# Nanobody design against a Bacillales STAS-like domain-containing protein

Target, a STAS-like domain-containing protein from Bacillales: MVITVSVLDYVDSCYSNDDGAVVFEIIDSLLNKKNKVIVSFEGINSITSSFTNTAFVELIKKYDMDFVKQNLSFVKSNKAINQMIKSRFDFFSNNLQCV

Starting nanobody, numbered sequentially rather than by an antibody scheme: QVQLVESGGGLVQAGGSLRLSCAVSGRTSIVKAVGWFRQAPGKEREFVAGIRRKTGKTYVADSAKGRFTISRDNAKNSVYLQMDSLKPEDTALYYCAAQLLNLDRYVYSEELYNYWGQGTQVTVSS

Co-folded model of the target and the binder:
């Protein structure tokens, strides 16, 4: 099933790790049930790296990049939000096992 | 994490009443709906009733309409199922569950409930 999740239904903003943890839990619960998830940023102007890492990069750690790209998408976004997500996904991919 | 604990089950004669309680704890702010489901021996689990946290809108399965009422006490983070005019067919293990999705059409779908209680037994004798 394809399910749309509006971020403002669950958090007031996309700033903190706590905000990210709430969004992660919602998405994770749906992906575990074999749903595809659409995340809507309607009403959100910007997101932080702290939020993005906690909400979305942690999903890549759990499900891998290919799975996330196939089963998670974003709507009602903007250029700043898209650039933040891409930046954090690229950073994670380029820095796997750097130690 | 969200935890749910059911209580109020028991043995009752046909035509009688019971009130089930569901105590919700943990990260309760993410819970958008609470639903009651039941499973009779040898049958699939089925939706009984649900309530939206924010609006208080209620949903009741056709088999329970007019007999069961769902309600919520926000101060206690609790949801109640008042079951009146009980029939032997209502005998089942009753579960409460928490849904994190904010769309009315999802209330009926047990696959979209993320956290479940352990259940409380309701037995209706004739």
């Amino acid at each position: 099933m394809v399910i749309t999740v509006s971020v403002l239904d669950y958090v007031d903003s996309c700033y903190s790790n706590d905000d990210g943890a709430v969004v992660f839990e919602i998405i994770d619960s749906l992906l575990n049930k074999k749903n595809k998830v659409i995340v809507s940023f309607e009403g959100i102007n910007s997101i932080t790296s702290s939020f993005t890492n906690t909400a979305f990069v942690e999903l890549i750690k759990k499900y891998d990049m290919d799975f996330v790209k196939q089963n998670l998408s974003f709507v009602k976004s903007n250029k700043a939000i898209n650039q933040m997500i891409k930046s954090r996904f690229d950073f994670f991919s380029n820095n796997l096992q750097c130690v | 994490q969200v935890q749910l604990v059911e209580s109020g089950g028991g043995l009752v004669q046909a035509g009688g009443s019971l009130r089930l309680s569901c105590a919700v704890s943990g990260r309760t702010s993410i819970v958008k709906a609470v639903g009651w489901f039941r499973q009779a021996p040898g049958k699939e689990r089925e939706f009984v009733a649900g309530i939206r946290r924010k609006t208080g809108k209620t949903y009741v399965a056709d088999s329970a309409k007019g007999r069961f009422t769902i309600s919520r006490d926000n101060a206690k983070n609790s949801v109640y199922l008042q079951m009146d005019s009980l029939k032997p067919e209502d005998t089942a293990l009753y579960y409460c569950a928490a849904q994190l999705l904010n769309l009315d059409r999802y209330v009926y779908s047990e696959e979209l409930y993320n956290y479940w209680g352990q259940g409380t037994q309701v037995t209706v004798s004739s």

All structures and binding outcomes here are computed by a model, not measured.

## Trial 1: L100Y

The binder's Leu100, in CDR3, packs against target Ile26 and makes a backbone hydrogen bond to target Tyr10. With L100Y, the design is less likely to bind, by the model, and the starting design remains the parent. The variant cannot be placed reliably on the target. Tyrosine may be too bulky to fit beside Ile26 without displacing the backbone.

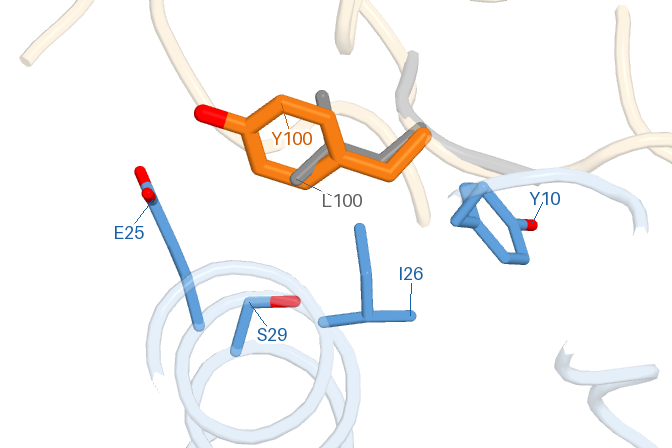
L100Y laid onto the parent's pose near target Tyr10, Glu25, Ile26 and Ser29, with the old side chain gray, the new one orange and target residues blue. Each close-up shows one of several predicted models, with close polar atoms joined by dashes; the text goes by what most predictions agree on, which may be fewer bonds.

## Trial 2: L101Y

Leu101 of CDR3 rests on target Ile3 and Leu30, bridging a strand and a helix. L101Y is expected to be a weaker binder and is dropped. Its binding position is uncertain, perhaps because this aliphatic patch accommodates leucine better than a rigid ring with a polar tip.

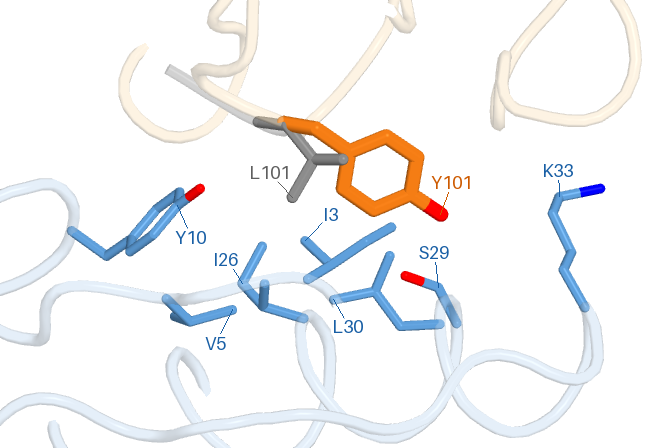
L101Y among target residues including Ile3, Tyr10, Ile26 and Leu30.

## Trial 3: L112K and Y115L

Both edits are in CDR3, where Leu112 lies against target Met1 and Tyr115 hydrogen-bonds to target Glu25. The model rates the pair less likely to bind, so neither is kept. No dependable pose emerges. Lysine brings charge to a hydrophobic contact and leucine lacks tyrosine's hydroxyl, so either could be responsible.

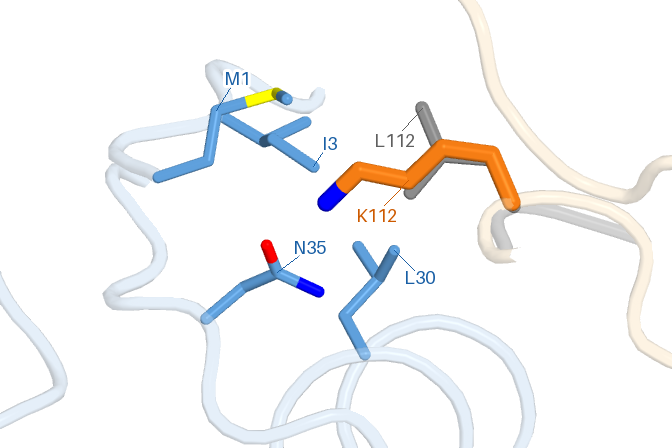
L112K laid onto the parent's pose near target Met1, Ile3, Leu30 and Asn35.

## Trial 4: N102P

Asn102 of CDR3 packs against target Asp9. After N102P, the design is about as likely to bind as before, by the model, and the parent stands. Proline only brushes target Asp9 and Tyr10. It restricts backbone motion, which may offset the lost packing.

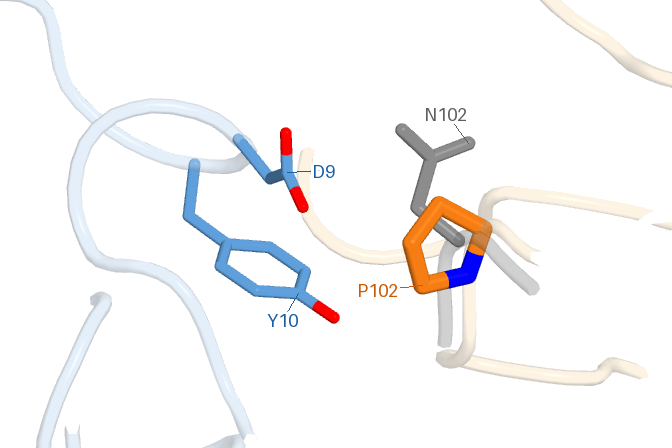
N102P beside target Asp9 and Tyr10.

## Trial 5: Q99L and N102P

The same replacement of Asn102, next to target Asp9, now comes with an edit at CDR3's Gln99, which has no consistent target contact. This design is expected to be a stronger binder and becomes the parent. Leu99 also makes no lasting contact, and Pro102 again grazes target Asp9 and Tyr10. Since N102P alone is neutral, Q99L makes the difference, at least alongside proline. Contacts do not explain why, though leucine might help the loop hold its shape.

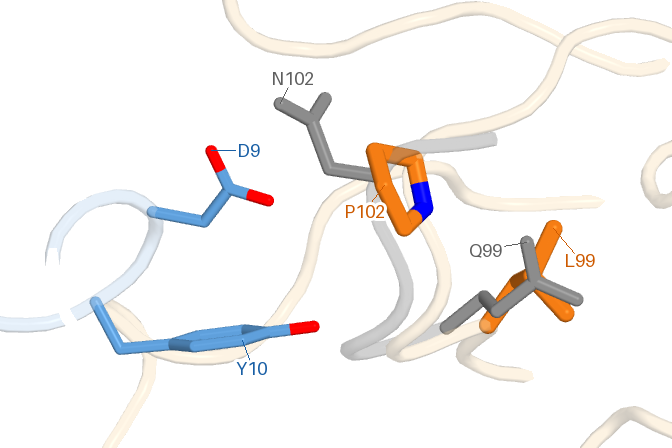
N102P and Q99L, shown with target Asp9 and Tyr10.

## Trial 6: L103E

Leu103, also in CDR3, has no regular partner on the target. L103E makes binding more likely, by the model, and is carried forward. Glutamate makes only a faint contact with target Thr4, hardly enough to explain the gain. A charged side chain may suit an exposed loop position better than a hydrophobic one.

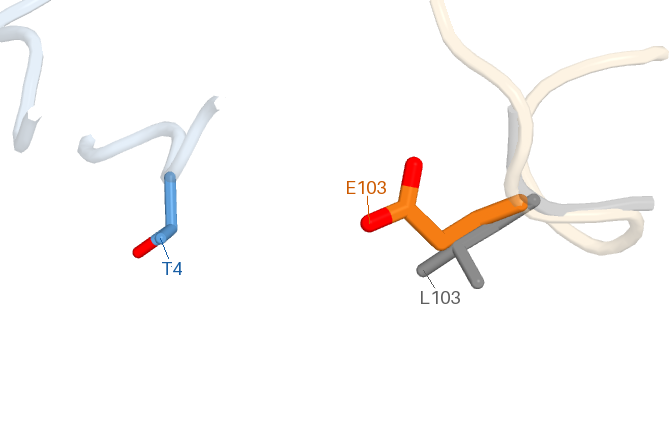
L103E near target Thr4.

## Trial 7: K32G

In CDR1, the binder's Lys32 hydrogen-bonds to the backbone of target Asp9 and lies against target Tyr10. A much weaker binder is expected from K32G, which is discarded. The model no longer settles on a pose. Glycine removes the whole side chain and loosens the backbone, so both the contacts and the shape of CDR1 may suffer.

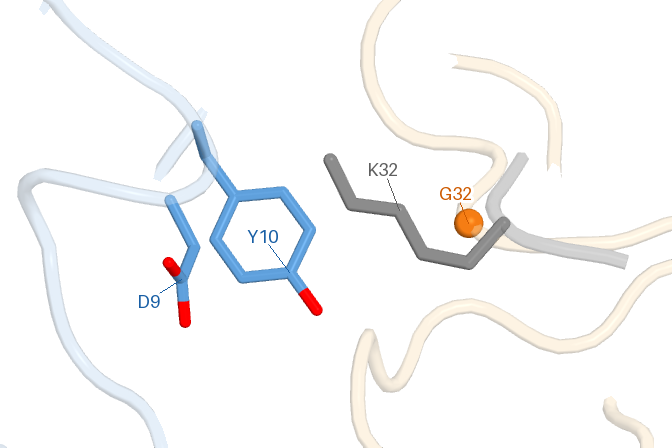
K32G beside target Asp9 and Tyr10.

## Trial 8: R27K and Y113R

Arg27 of CDR1 packs against target Val22 and forms a salt bridge with target Glu25, while Tyr113 of CDR3 just reaches target Lys33. Together, the edits leave the design far less likely to bind, by the model, and the parent is unchanged. The variant has no reliable pose. Lysine may fit less well than arginine at 27, and Arg113 may be repelled by target Lys33, but this trial cannot separate the two.

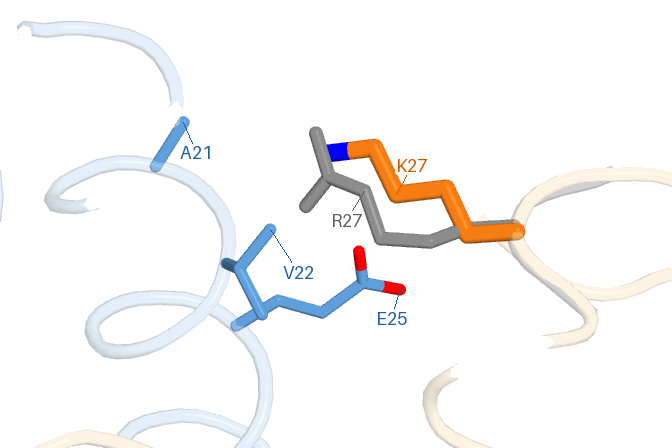
R27K laid onto the parent's pose near target Ala21, Val22 and Glu25.

## Trial 9: I30M

The binder's Ile30, in CDR1, sits against target Tyr10 and Glu25. I30M is expected to weaken binding and is not retained. Methionine lies along the target helix at Val22, Glu25 and Ile26, but loses Tyr10. Compact, branched isoleucine probably fills this space better than a flexible chain.

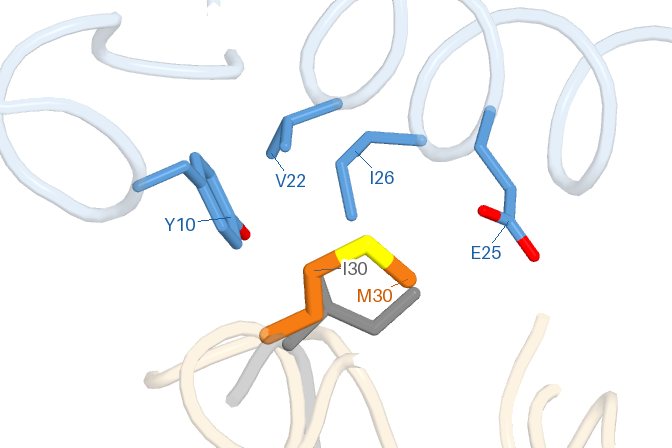
I30M among target Tyr10, Val22, Glu25 and Ile26.

## Trial 10: R27K

Here only Arg27 changes, the binder residue that contacts target Val22 and pairs with target Glu25. The variant is less likely to bind, by the model, and is set aside. Lysine keeps the salt bridge but loses Val22, so charge alone appears insufficient. The drop is smaller than in trial 8, suggesting that Y113R adds a cost there.

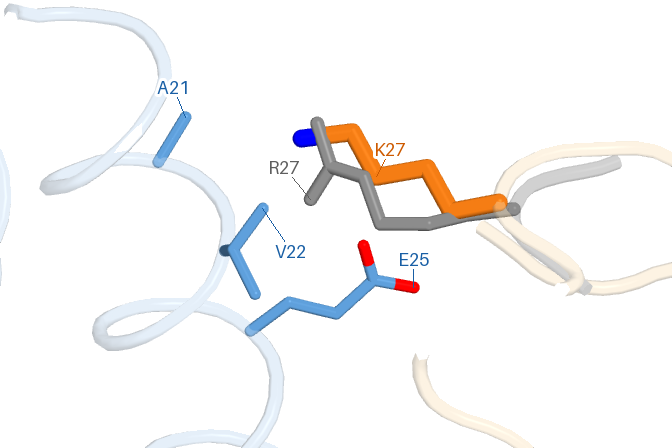
R27K near target Ala21, Val22 and Glu25.

## Trial 11: R27L

Leucine now replaces the same arginine, beside target Val22 and Glu25. Expected binding is essentially unchanged, and the parent keeps Arg27. Leucine packs against Glu25, with neither a salt bridge nor the Val22 contact, so neither is indispensable. Its nonpolar surface may compensate in a way that lysine's flexible chain cannot.

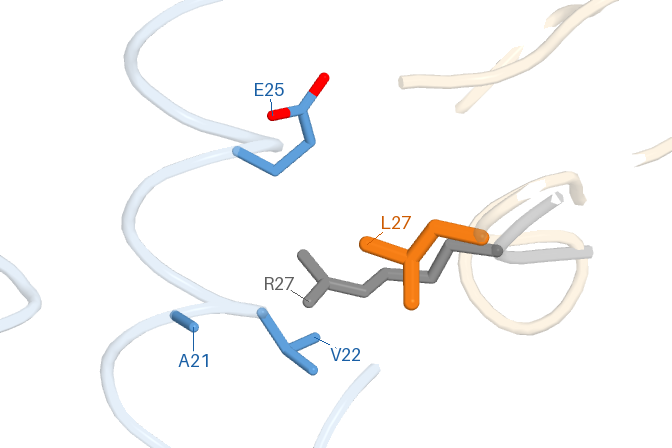
R27L near target Ala21, Val22 and Glu25.

## Trial 12: N114D

In the parent, Asn114 of CDR3 packs against Ser29 on the target helix. N114D gives what is expected to be a weaker binder, and it is dropped. Aspartate keeps that packing and adds a hydrogen bond to Ser29, while binder Leu112 gains contact with target Ile3. These additions do not explain the loss. Partly burying a negative charge may cost more than the bond returns.

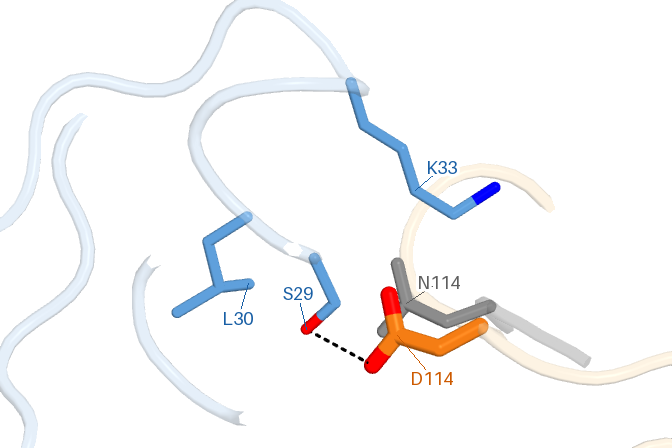
N114D near target Ser29, Leu30 and Lys33.

## Trial 13: N114H

Histidine takes the place of Asn114, against target Ser29. By the model, binding is neither more nor less likely, so the parent stays. His114 also packs against Ser29, and one mostly uncharged polar residue seems to serve as well as the other.

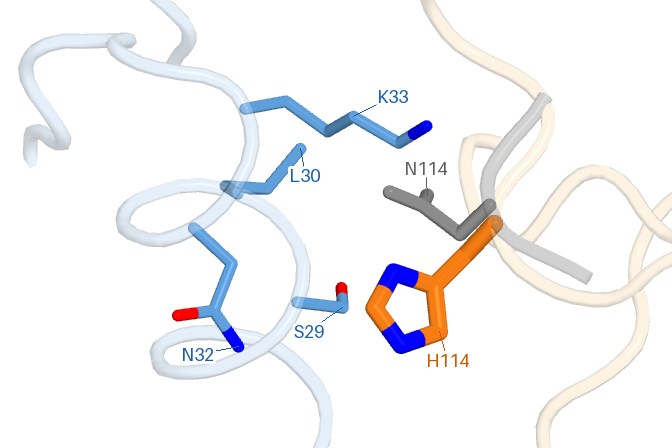
N114H near target Ser29, Leu30, Asn32 and Lys33.

## Trial 14: N114Y

Asn114, whose partner is target Ser29, is next changed to tyrosine. The design is more likely to bind, by the model, and takes over as parent. Tyr114 packs against target Ser29, Asn32 and Lys33 and hydrogen-bonds to Asn32. Covering more surface without adding charge may contribute to the gain.

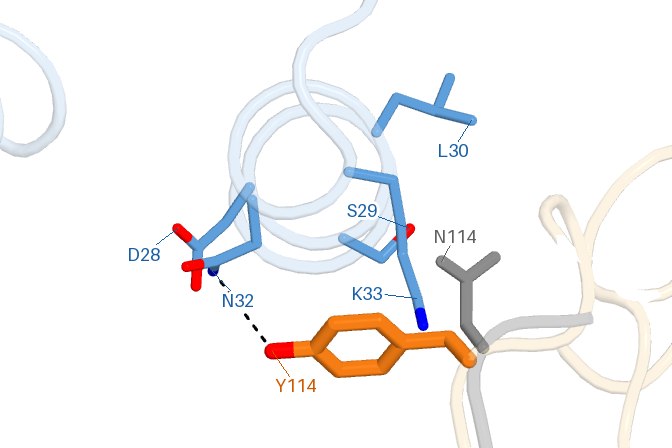
N114Y near target Asp28, Ser29, Leu30, Asn32 and Lys33.

## Trial 15: Y114T

Y114T replaces the tyrosine that spans target Ser29, Asn32 and Lys33 and bonds to Asn32. The result is expected to be a stronger binder and is the new parent. Threonine touches only Ser29, so tyrosine's wider reach is not required, and contacts do not account for the improvement. Both residues favor extended backbones more than asparagine or aspartate do, which might steady this end of CDR3.

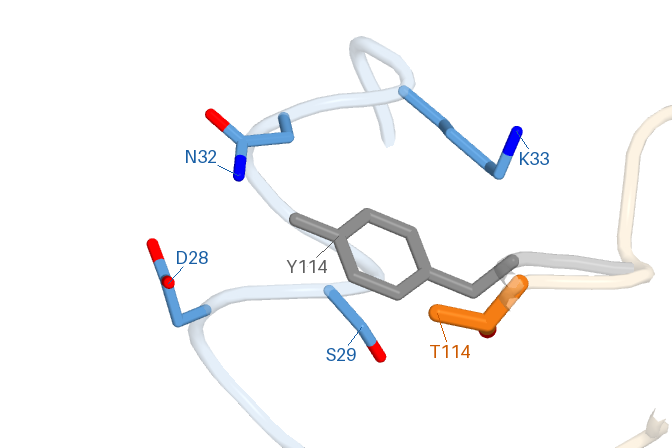
Y114T near target Asp28, Ser29, Asn32 and Lys33.

## Trial 16: Y113Q

The binder's Tyr113 has only a glancing contact with target Lys33. With Y113Q, the model finds binding far less likely, and the edit is rejected. The variant's placement is uncertain, and so faint a contact cannot explain the loss. The ring may support the fold of CDR3, which would also fit the outcome with Y113R in trial 8.

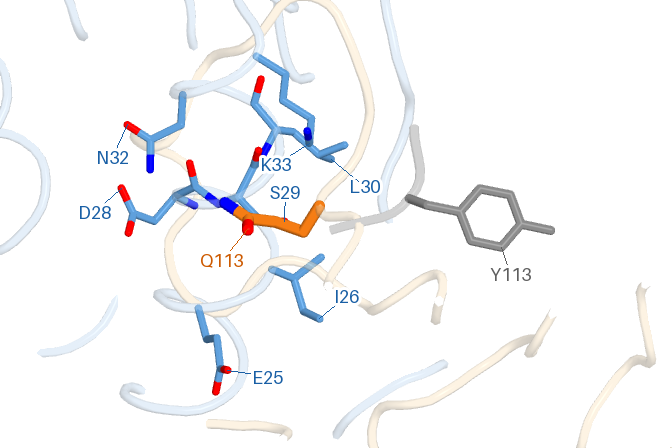
Y113Q laid onto the parent's pose near target residues including Ser29, Leu30, Asn32 and Lys33.

## Trial 17: L101V

Leu101, the binder's bridge between target Ile3 and Leu30, is shortened to valine. A weaker binder is expected, so leucine stays. Valine keeps Leu30 but loses Ile3, which binder Tyr106 now contacts. Since tyrosine at 101 also fares worse, the site seems to select for size and shape as well as hydrophobicity.

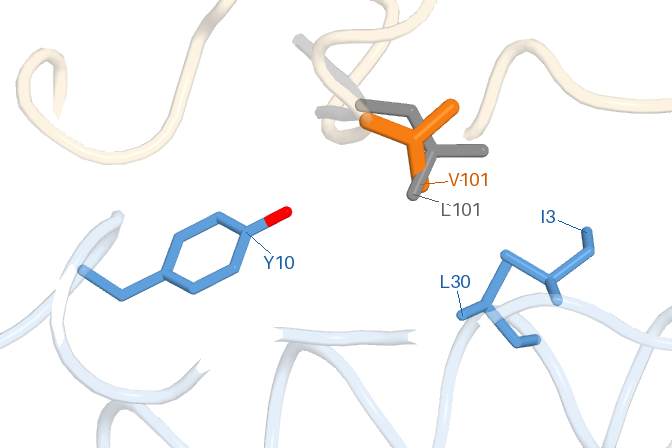
L101V near target Ile3, Tyr10 and Leu30.

## Trial 18: P102L

The parent's Pro102 lightly touches target Asp9 and Tyr10. P102L is less likely to bind, by the model, and is not kept. Leucine packs against Asp9, but it is a poor chemical match for an acid and gives up proline's backbone constraint, either of which could matter.

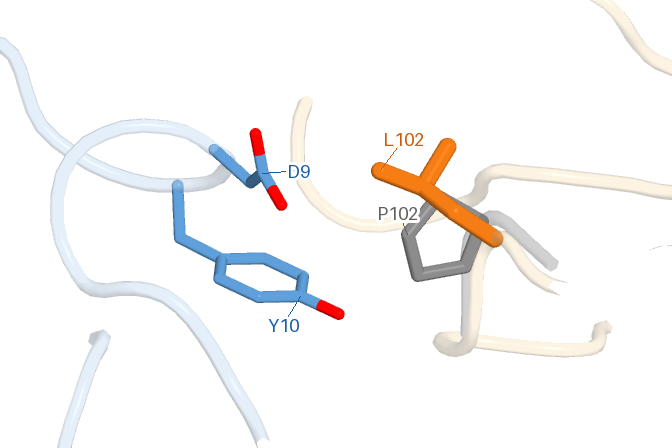
P102L beside target Asp9 and Tyr10.

## Trial 19: P102N

P102N restores the starting residue in place of the proline that skims target Asp9 and Tyr10. This variant is expected to be a weaker binder, and Pro102 remains. Asparagine hydrogen-bonds to Asp9, apparently without making up for proline. The opposite swap is neutral in trial 4, so proline's value seems to depend on the other edits, perhaps through loop shape.

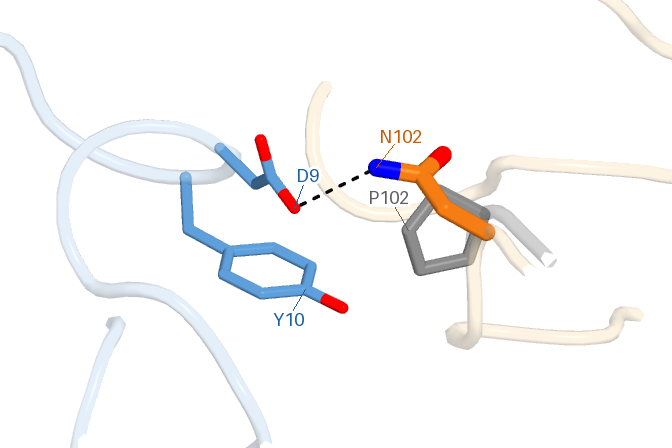
P102N beside target Asp9 and Tyr10.

## The final design

The best design overall comes from trial 15 and carries Q99L, N102P, L103E and N114T, all in CDR3. It has a confidently predicted interface and is expected to be a much stronger binder than the start.

Final sequence: QVQLVESGGGLVQAGGSLRLSCAVSGRTSIVKAVGWFRQAPGKEREFVAGIRRKTGKTYVADSAKGRFTISRDNAKNSVYLQMDSLKPEDTALYYCAALLLPEDRYVYSEELYTYWGQGTQVTVSS

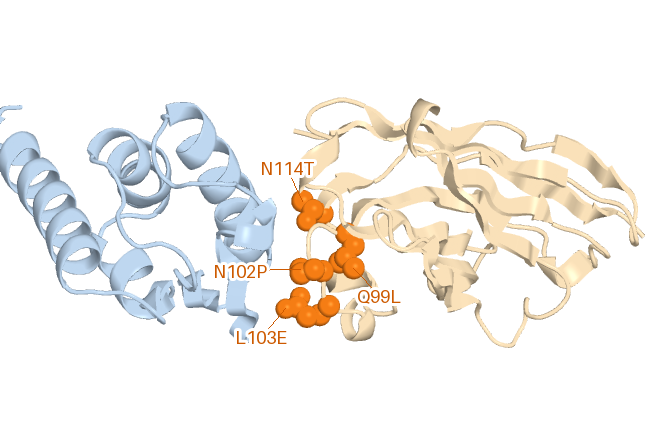
The final complex, with the target pale blue, the binder pale orange and side chains that differ from the start as orange spheres.

## What this target wants from a binder

The predictions favor aliphatic side chains of the right size on the target's hydrophobic surface. Binder Leu100 covers target Ile26, Leu101 bridges Ile3 and Leu30, Leu112 meets Met1 and Ile3, and Ile30 lies against Tyr10, Glu25 and Ile26. Tyrosine at 100 or 101, valine at 101 and methionine at 30 are all disfavored.

Polar contacts accompany this packing. Binder Lys32 bonds to the backbone of target Asp9 and should keep its side chain, while the Leu100 backbone bonds to target Tyr10. Target Glu25 pairs with binder Arg27 and hydrogen-bonds with Tyr115 and, through a backbone bond, framework Gln1. Leucine is tolerated at 27, but lysine is not favored. Leu112 and Tyr115 are only tested together, so their separate importance is unknown.

Facing target Ser29, the model prefers threonine at binder position 114, then tyrosine, and disfavors aspartate. It also favors Leu99, Pro102 and Glu103 in combination, and keeping Tyr113, although these residues touch the target little or not at all. An extra hydrogen bond does not ensure better predicted binding here, and a residue with few contacts is not necessarily safe to replace.